The target is a VRR-NUC domain-containing protein from metagenomes, with this sequence: MKEADLKRTVQEYLDWGQNQGRWLYLRLNAGNFIEVRGNTRRRVMGCQPGTSDFVVITNISTSFIELKSEKGKQSETQKEFQAKVEELGCYYFIIRSIEKLMEVLE

The binder is a nanobody (VHH), which starts as: QVQLVESGGGLAKPGGSLRLSCVATGTTVKDSPMGWYRQAPGKDRELVAEIFSSGYTHYADSVKGRFTISRDDAKNAVYLQMSDLKSEDTAVYYCNILDLSGSSYSLGRKTYWGQGTRVTVSS

Predicted starting complex, target first:
């Protein structure tokens, strides 16, 4: 499954769970972006580099979800982000399939 | 207005089969995530099967290998083929759909539910 297909499927699953009261999730956008409006361009700040693709919040846990293709690897900034959130008592999961996501969020 | 109508429930004996249908109006099932859930008396509603927009399917462990979810875009319907039924399968079965057409400022896309169809498995 391509990473884009996985991201779409994961977001559908997270929407379903959120609509049923199982969690709140946020999609996170790392880095800086250029907004283009006609001939106007401006820099828009996203989350810090290395931030995971999603965060899922339940009444007992906060889990950061990093999506990767089968062969994808973490960048150095992603490893640093993981270390920080785990130090603070949050979970961090590298997810390569929807089945694994379902397992860790069950 | 989106509506889902389930049918096909009823009484079955252990080892028997039933086919549940869920027909949508007011939206299309093509490329829509849809699912089947069930609720037995005194228990929480639980996932049975789901089909994602990609066509990928997932099943609860308790029904894996016995039940099959499928989507028929031409009939605007989703089905649950239930085989090798057990008394533990007795419940009201509900279908749902995640409406991808209605993206909004809300934190999620809306889920619609059907009214349910009762399945009873007894000897």
């Amino acid at each position: 499954m391509k990473e884009a297909d996985l991201k779409r499927t994961v977001q559908e699953y997270l929407d379903w769970g959120q609509n049923q009261g199982r969690w709140l999730y946020l999609r996170l956008n790392a880095g800086n972006f250029i907004e283009v409006r006609g001939n106007t361009r401006r820099r828009v700040m996203g989350c810090q580099p290395g931030t995971s693709d999603f965060v899922v919040i339940t009444n007992i846990s906060t889990s950061f979800i990093e999506l990767k293709s089968e062969k994808g690897k973490q960048s150095e900034t992603q490893k640093e982000f993981q270390a920080k959130v785990e130090e603070l008592g949050c979970y961090y999961f590298i997810i390569r399939s929807i089945e694994k996501l379902m397992e860790v969020l069950e | 207005q989106v509506q889902l109508v389930e049918s096909g429930g009823g009484l079955a004996k252990p080892g028997g089969s039933l086919r549940l249908s869920c027909v949508a109006t007011g939206t299309t099932v093509k490329d829509s995530p849809m699912g089947w859930y069930r609720q037995a008396p005194g228990k929480d509603r639980e996932l049975v099967a789901e089909i994602f927009s990609s066509g990928y399917t997932h099943y609860a462990d308790s029904v894996k290998g016995r039940f099959t979810i499928s989507r028929d875009d031409a009939k605007n319907a989703v089905y649950l083929q239930m085989s090798d039924l057990k008394s533990e399968d007795t419940a009201v079965y509900y279908c749902n759909i995640l409406d991808l057409s209605g993206s909004s400022y809300s934190l999620g896309r809306k889920t619609y539910w059907g009214q349910g169809t009762r399945v009873t498995v007894s000897s």

Residues are numbered sequentially along each chain, not by an antibody scheme. Every structure and every effect on binding described here is computed, and none is measured.

The site is mostly helical. It takes in a stretch of the target from R8 to Q20, where the large indole ring of W16 lies near the acidic E12 and D15, along with I98, E99 and M102 near the end of the chain.

In the starting design, the binder's P33 in CDR1 and its E50 and F52 in CDR2 rest against target W16, while N96 in CDR3 hydrogen-bonds to it. CDR2 also reaches target I98, E99 and M102. In CDR3, L98 lies against target E12 and D15, and R109 forms a salt bridge with D15. The framework residues Y37 and W113 meet target Q20. Each variant is made from, and compared with, the baseline, meaning the best design so far.

The substitution F52→Y, in CDR2, is predicted to improve binding. The phenylalanine lies against target T9, Y13, W16 and M102, and the tyrosine keeps those neighbours and adds E12. It preserves the aromatic ring while supplying a hydroxyl, which may suit the polar edge of this patch. The Y52 design becomes the baseline.

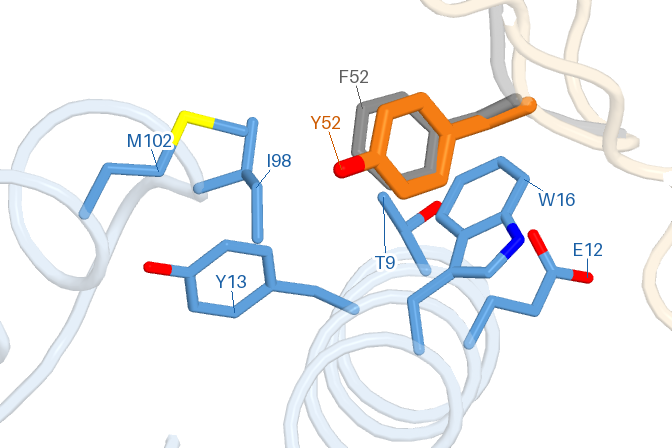
F52→Y beside target T9, E12, Y13, W16 and M102, with the old side chain gray, the new one orange and target residues blue. In every panel, a dashed line is a polar contact in that particular model; a bond that most other predictions lack is treated as absent in the text.

Pairing Y52→F with Y105→N, in CDR3, gives a far poorer predicted binder. Here the phenylalanine touches the same target residues as the tyrosine, including E12, and binder position 105 has no stable contact before or after. The contacts therefore do not explain the drop. Undoing the earlier gain probably contributes, and N105 may add a cost of its own. Neither substitution is kept.

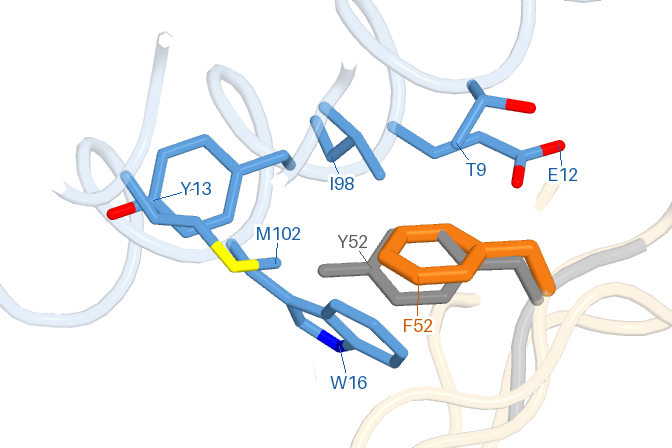
Y52→F among target T9, E12, Y13, W16 and M102.

With M34→N in CDR1, predicted binding is reduced. Both side chains only graze target W16, so the interface offers no clear reason. This position usually points into a nanobody's core, where a polar asparagine might support the loop less well than methionine. M34 stays.

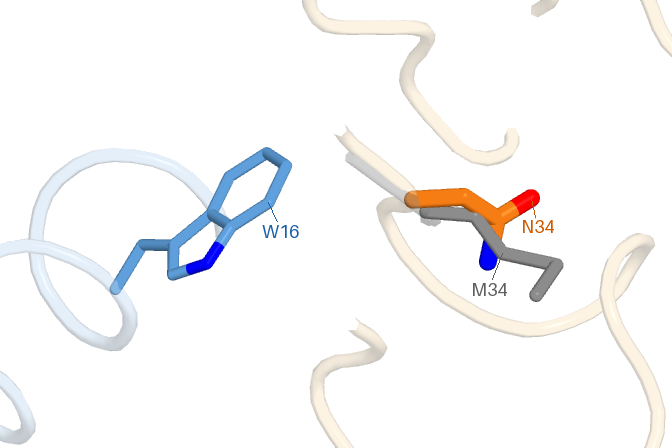
M34→N near target W16.

A variant carrying Y52→R and Y56→R, both in CDR2, underperforms badly in silico. In the baseline, Y52 covers the patch around target Y13 and W16, while Y56 lies on target I98 and E99 and hydrogen-bonds to E99. With the arginines, the binder cannot be placed reliably. Flexible, charged chains may be poor replacements for flat rings even with acidic residues nearby, though the loss cannot be assigned to either one. Both tyrosines remain.

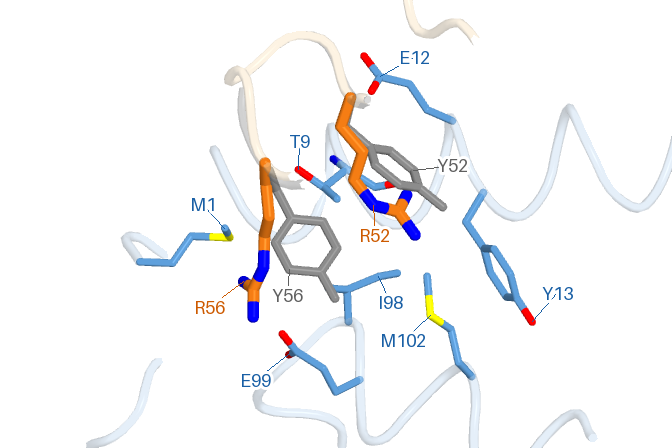
Y52→R and Y56→R, overlaid on the baseline pose, with target E12, Y13, I98, E99 and M102.

On its own, Y52→K is predicted to impair binding severely. The tyrosine's contacts with target T9, E12, Y13, W16 and M102 give way to a complex too uncertain to interpret. Lysine probably lacks the broad face needed to cover the aromatic and methionine side chains there, and its charge would be costly to bury. The baseline stands.

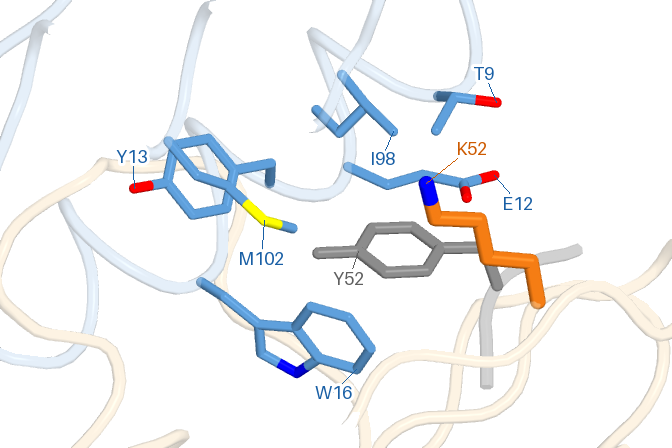
Y52→K, overlaid on the baseline pose, with target T9, E12, Y13, W16 and M102.

The CDR2 substitution E50→I makes a much poorer predicted binder. Isoleucine still touches target W16, as glutamate does, but the surroundings change: binder Y52 loses its contact with W16, and binder Y37 now touches and hydrogen-bonds to it. The branched side chain seems to alter how the indole is seated, so a more hydrophobic neighbour is not automatically a better one. E50 is retained.

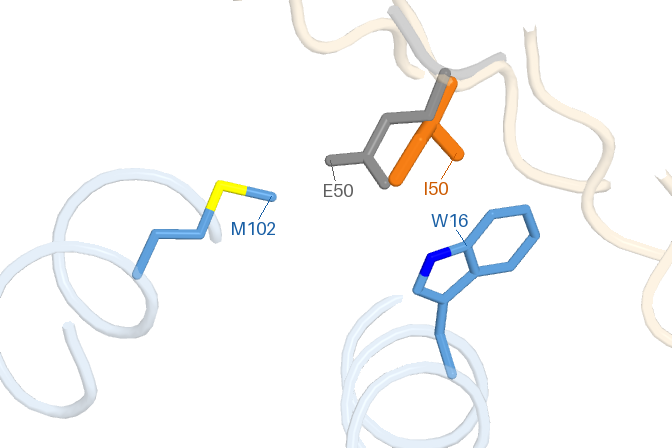
E50→I beside target W16 and M102.

When Y52→D and H58→Y are made together in CDR2, predicted binding is greatly reduced. Both original residues touch target M102, and Y52 also covers Y13 and W16, whereas the variant has no dependable bound arrangement. A short, charged aspartate on that largely nonpolar surface is a plausible cause, but the effect of Y58 is not separated from it. The pair is dropped.

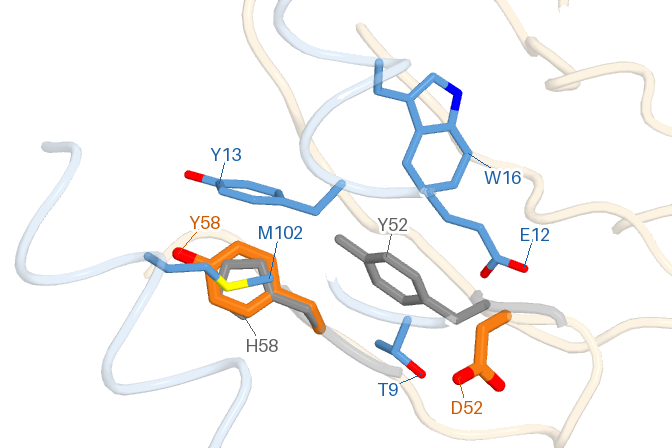
Y52→D and H58→Y, overlaid on the baseline pose, with target Y13, W16 and M102.

In CDR3, L98→K combined with G108→K is predicted to diminish binding sharply. Binder L98 rests against target E12 and D15, and G108 only brushes target D15 and Q18. Lysines might look like natural partners for the acidic residues, yet no trustworthy pose emerges. This variant alone cannot show which lysine does the harm, and neither is carried forward.

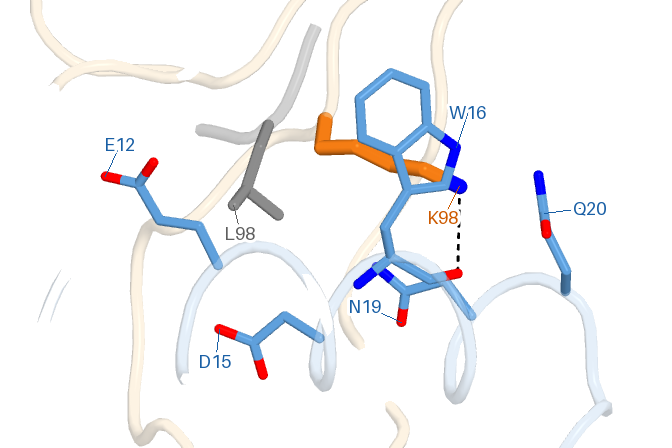
L98→K with target E12, D15, W16, N19 and Q20.

After H58→F in CDR2, predicted binding is essentially unchanged. Either ring sits against target M102, which suggests that this contact makes little use of histidine's polar nitrogens. The baseline keeps H58.

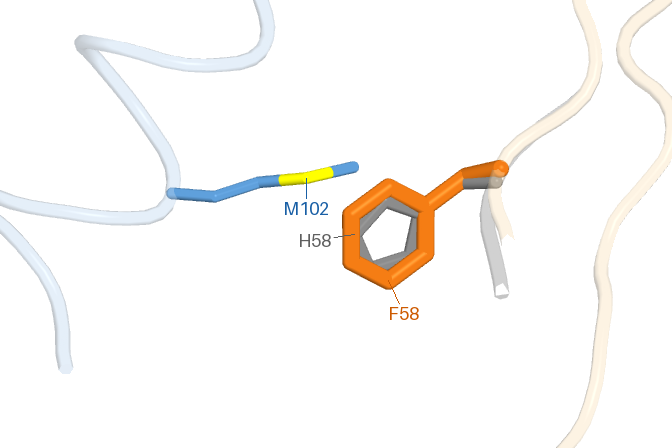
H58→F next to target M102.

The S53→A variant, also in CDR2, underperforms in silico. The serine side chain hydrogen-bonds to target R8 and E12, and its backbone bonds to E12 as well. Alanine retains only the backbone bond. Since the two residues differ by just a hydroxyl, the lost side-chain bonds are the likely cost, and S53 stays.

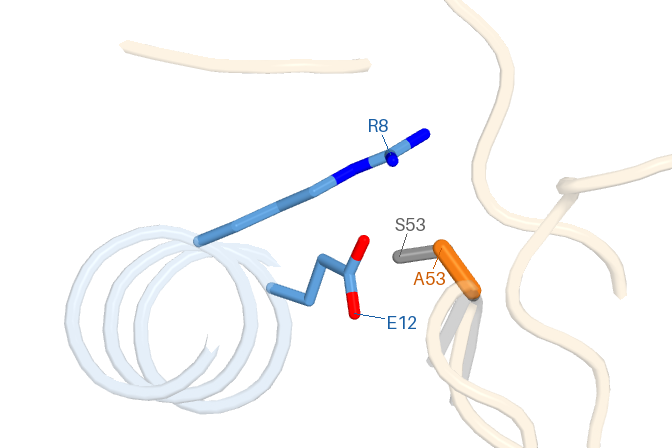
S53→A with target R8 and E12.

Y105→L, in CDR3, leaves predicted binding about the same. Neither residue makes lasting contact with the target, so the aromatic ring appears dispensable, although tolerance of leucine need not extend to the polar asparagine tried earlier. Y105 is kept.

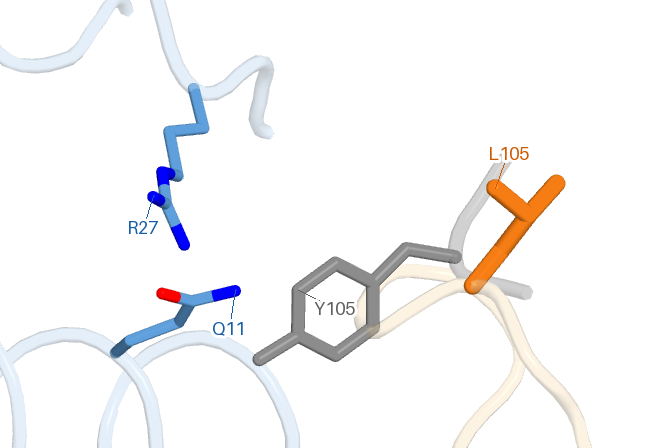
Y105→L with target Q11 and R27.

Made alone, L98→K yields a far poorer predicted binder. The leucine's fit against target E12 and D15 again gives way to an unreliable pose, so this lysine is enough to cause a large loss without G108→K. Acidic side chains have nonpolar carbon stems as well as charged tips, and leucine may be covering those stems along the helix. The baseline is unaltered.

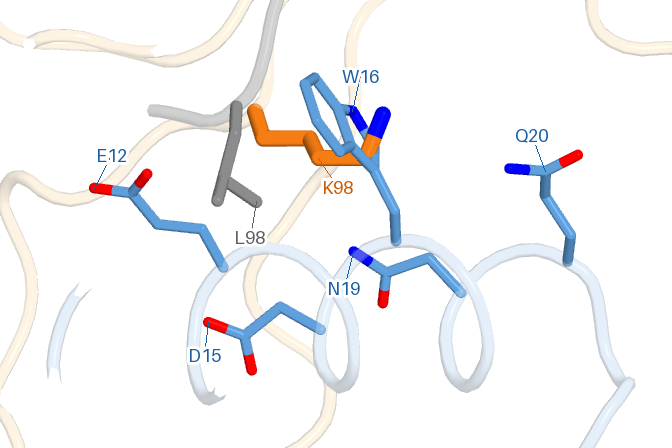
L98→K, overlaid on the baseline pose, with target E12, D15, W16, N19 and Q20.

The CDR1 substitution P33→H is predicted to impair binding greatly. Proline nestles against target E12 and W16, while histidine touches and hydrogen-bonds to E12 but leaves W16. The binder's E50 and Y52 also lose W16, which now meets framework Y37 and W113, and binder T111 loses its hydrogen bond to target N19. The larger ring apparently shifts the fit around W16, at a cost the new bond cannot repay. P33 remains.

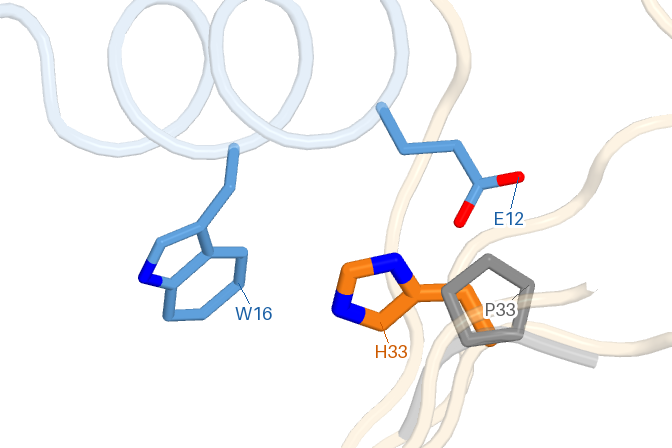
P33→H beside target E12 and W16.

With Y52→S, predicted binding is much reduced. The tyrosine's broad contact, spanning target T9, E12, Y13, W16 and M102, is gone, and the binder's position becomes uncertain. Serine is uncharged and has a hydroxyl, so the earlier losses here are probably not due to charge alone. What arginine, lysine, aspartate and serine all lack is the aromatic ring. Y52 stays in place.

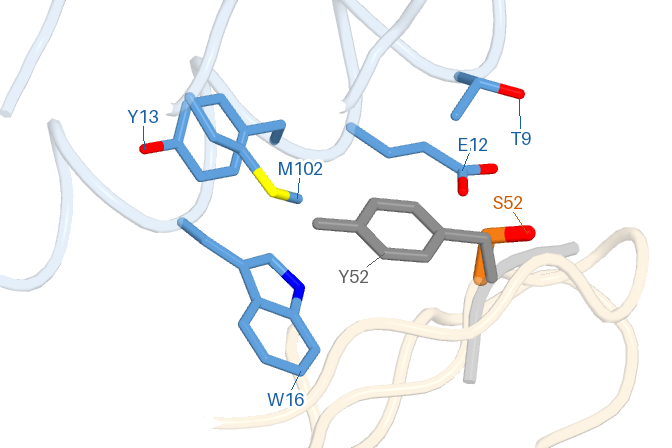
Y52→S, overlaid on the baseline pose, with target T9, E12, Y13, W16 and M102.

The L98→N variant underperforms by a wide margin in silico. Asparagine gives up the leucine's contacts with target E12 and D15 and hydrogen-bonds to target N19, while binder R109 loses its backbone bond to that same residue. Taken with the lysine result, this suggests that nonpolar bulk matters more here than a polar partner. L98 is retained.

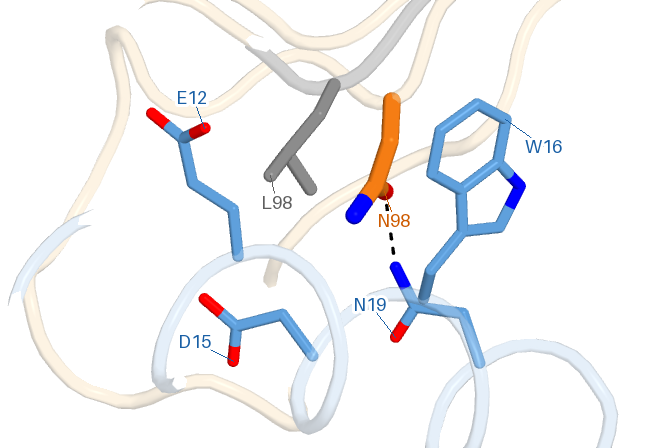
L98→N with target E12, D15, W16 and N19.

Together, I51→L in CDR2 and T111→D in CDR3 are predicted to boost binding. Binder position 51 only skims target W16 in either form. T111 touches target W16 and N19 and hydrogen-bonds to N19, whereas D111 simply rests against N19. These contacts do not account for the gain. A subtle change in loop shape is possible, but neither substitution is tested alone, so neither can take the credit. Both enter the baseline.

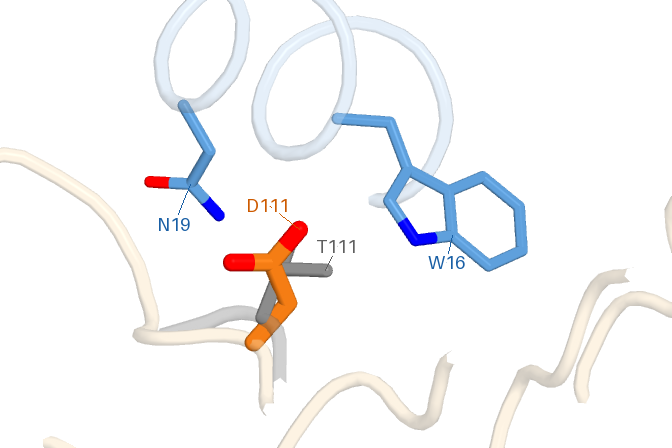
T111→D near target W16 and N19.

The best design overall thus carries F52→Y, I51→L and T111→D. It is a far better predicted binder than the starting nanobody, with moderate confidence in its modelled interface. Its sequence is: QVQLVESGGGLAKPGGSLRLSCVATGTTVKDSPMGWYRQAPGKDRELVAELYSSGYTHYADSVKGRFTISRDDAKNAVYLQMSDLKSEDTAVYYCNILDLSGSSYSLGRKDYWGQGTRVTVSS

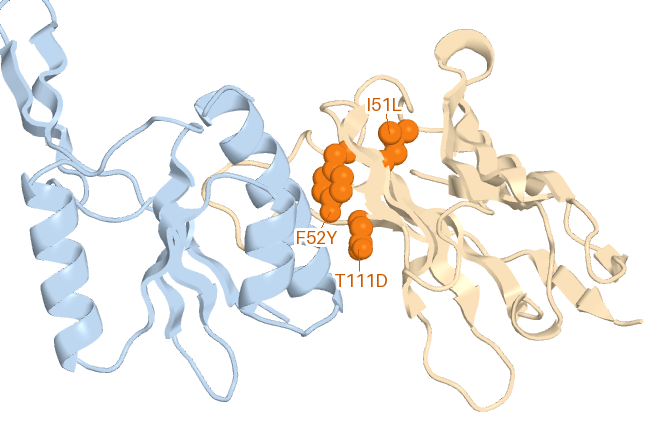
The whole final complex, with the target pale blue, the binder pale orange and the side chains that differ from the start as orange spheres.

The predictions favor a binder that fits closely around target W16, using P33, E50, Y52 and L98, with a hydrogen bond from N96. On the binder, position 52 calls for an aromatic ring, preferably tyrosine, and position 98 does best with nonpolar leucine despite its acidic neighbours. Compact proline is preferred to histidine at 33, glutamate to isoleucine at 50, and serine to alanine at 53, where the hydroxyl reaches target E12. Around this centre, the best model keeps binder Y56 on target I98 and E99, binder R109 paired with target D15, and binder Y37 bonded to target Q20, though none of these is tested alone. L51 and D111 are favored as a pair, while phenylalanine at 58 and leucine at 105 are tolerated.

The changes to avoid, by these predictions, are charged or small residues at binder position 52, polar or charged ones at 98, asparagine at 34, and substitutions that pull target W16 away from binder Y52, even when they offer a new hydrogen bond.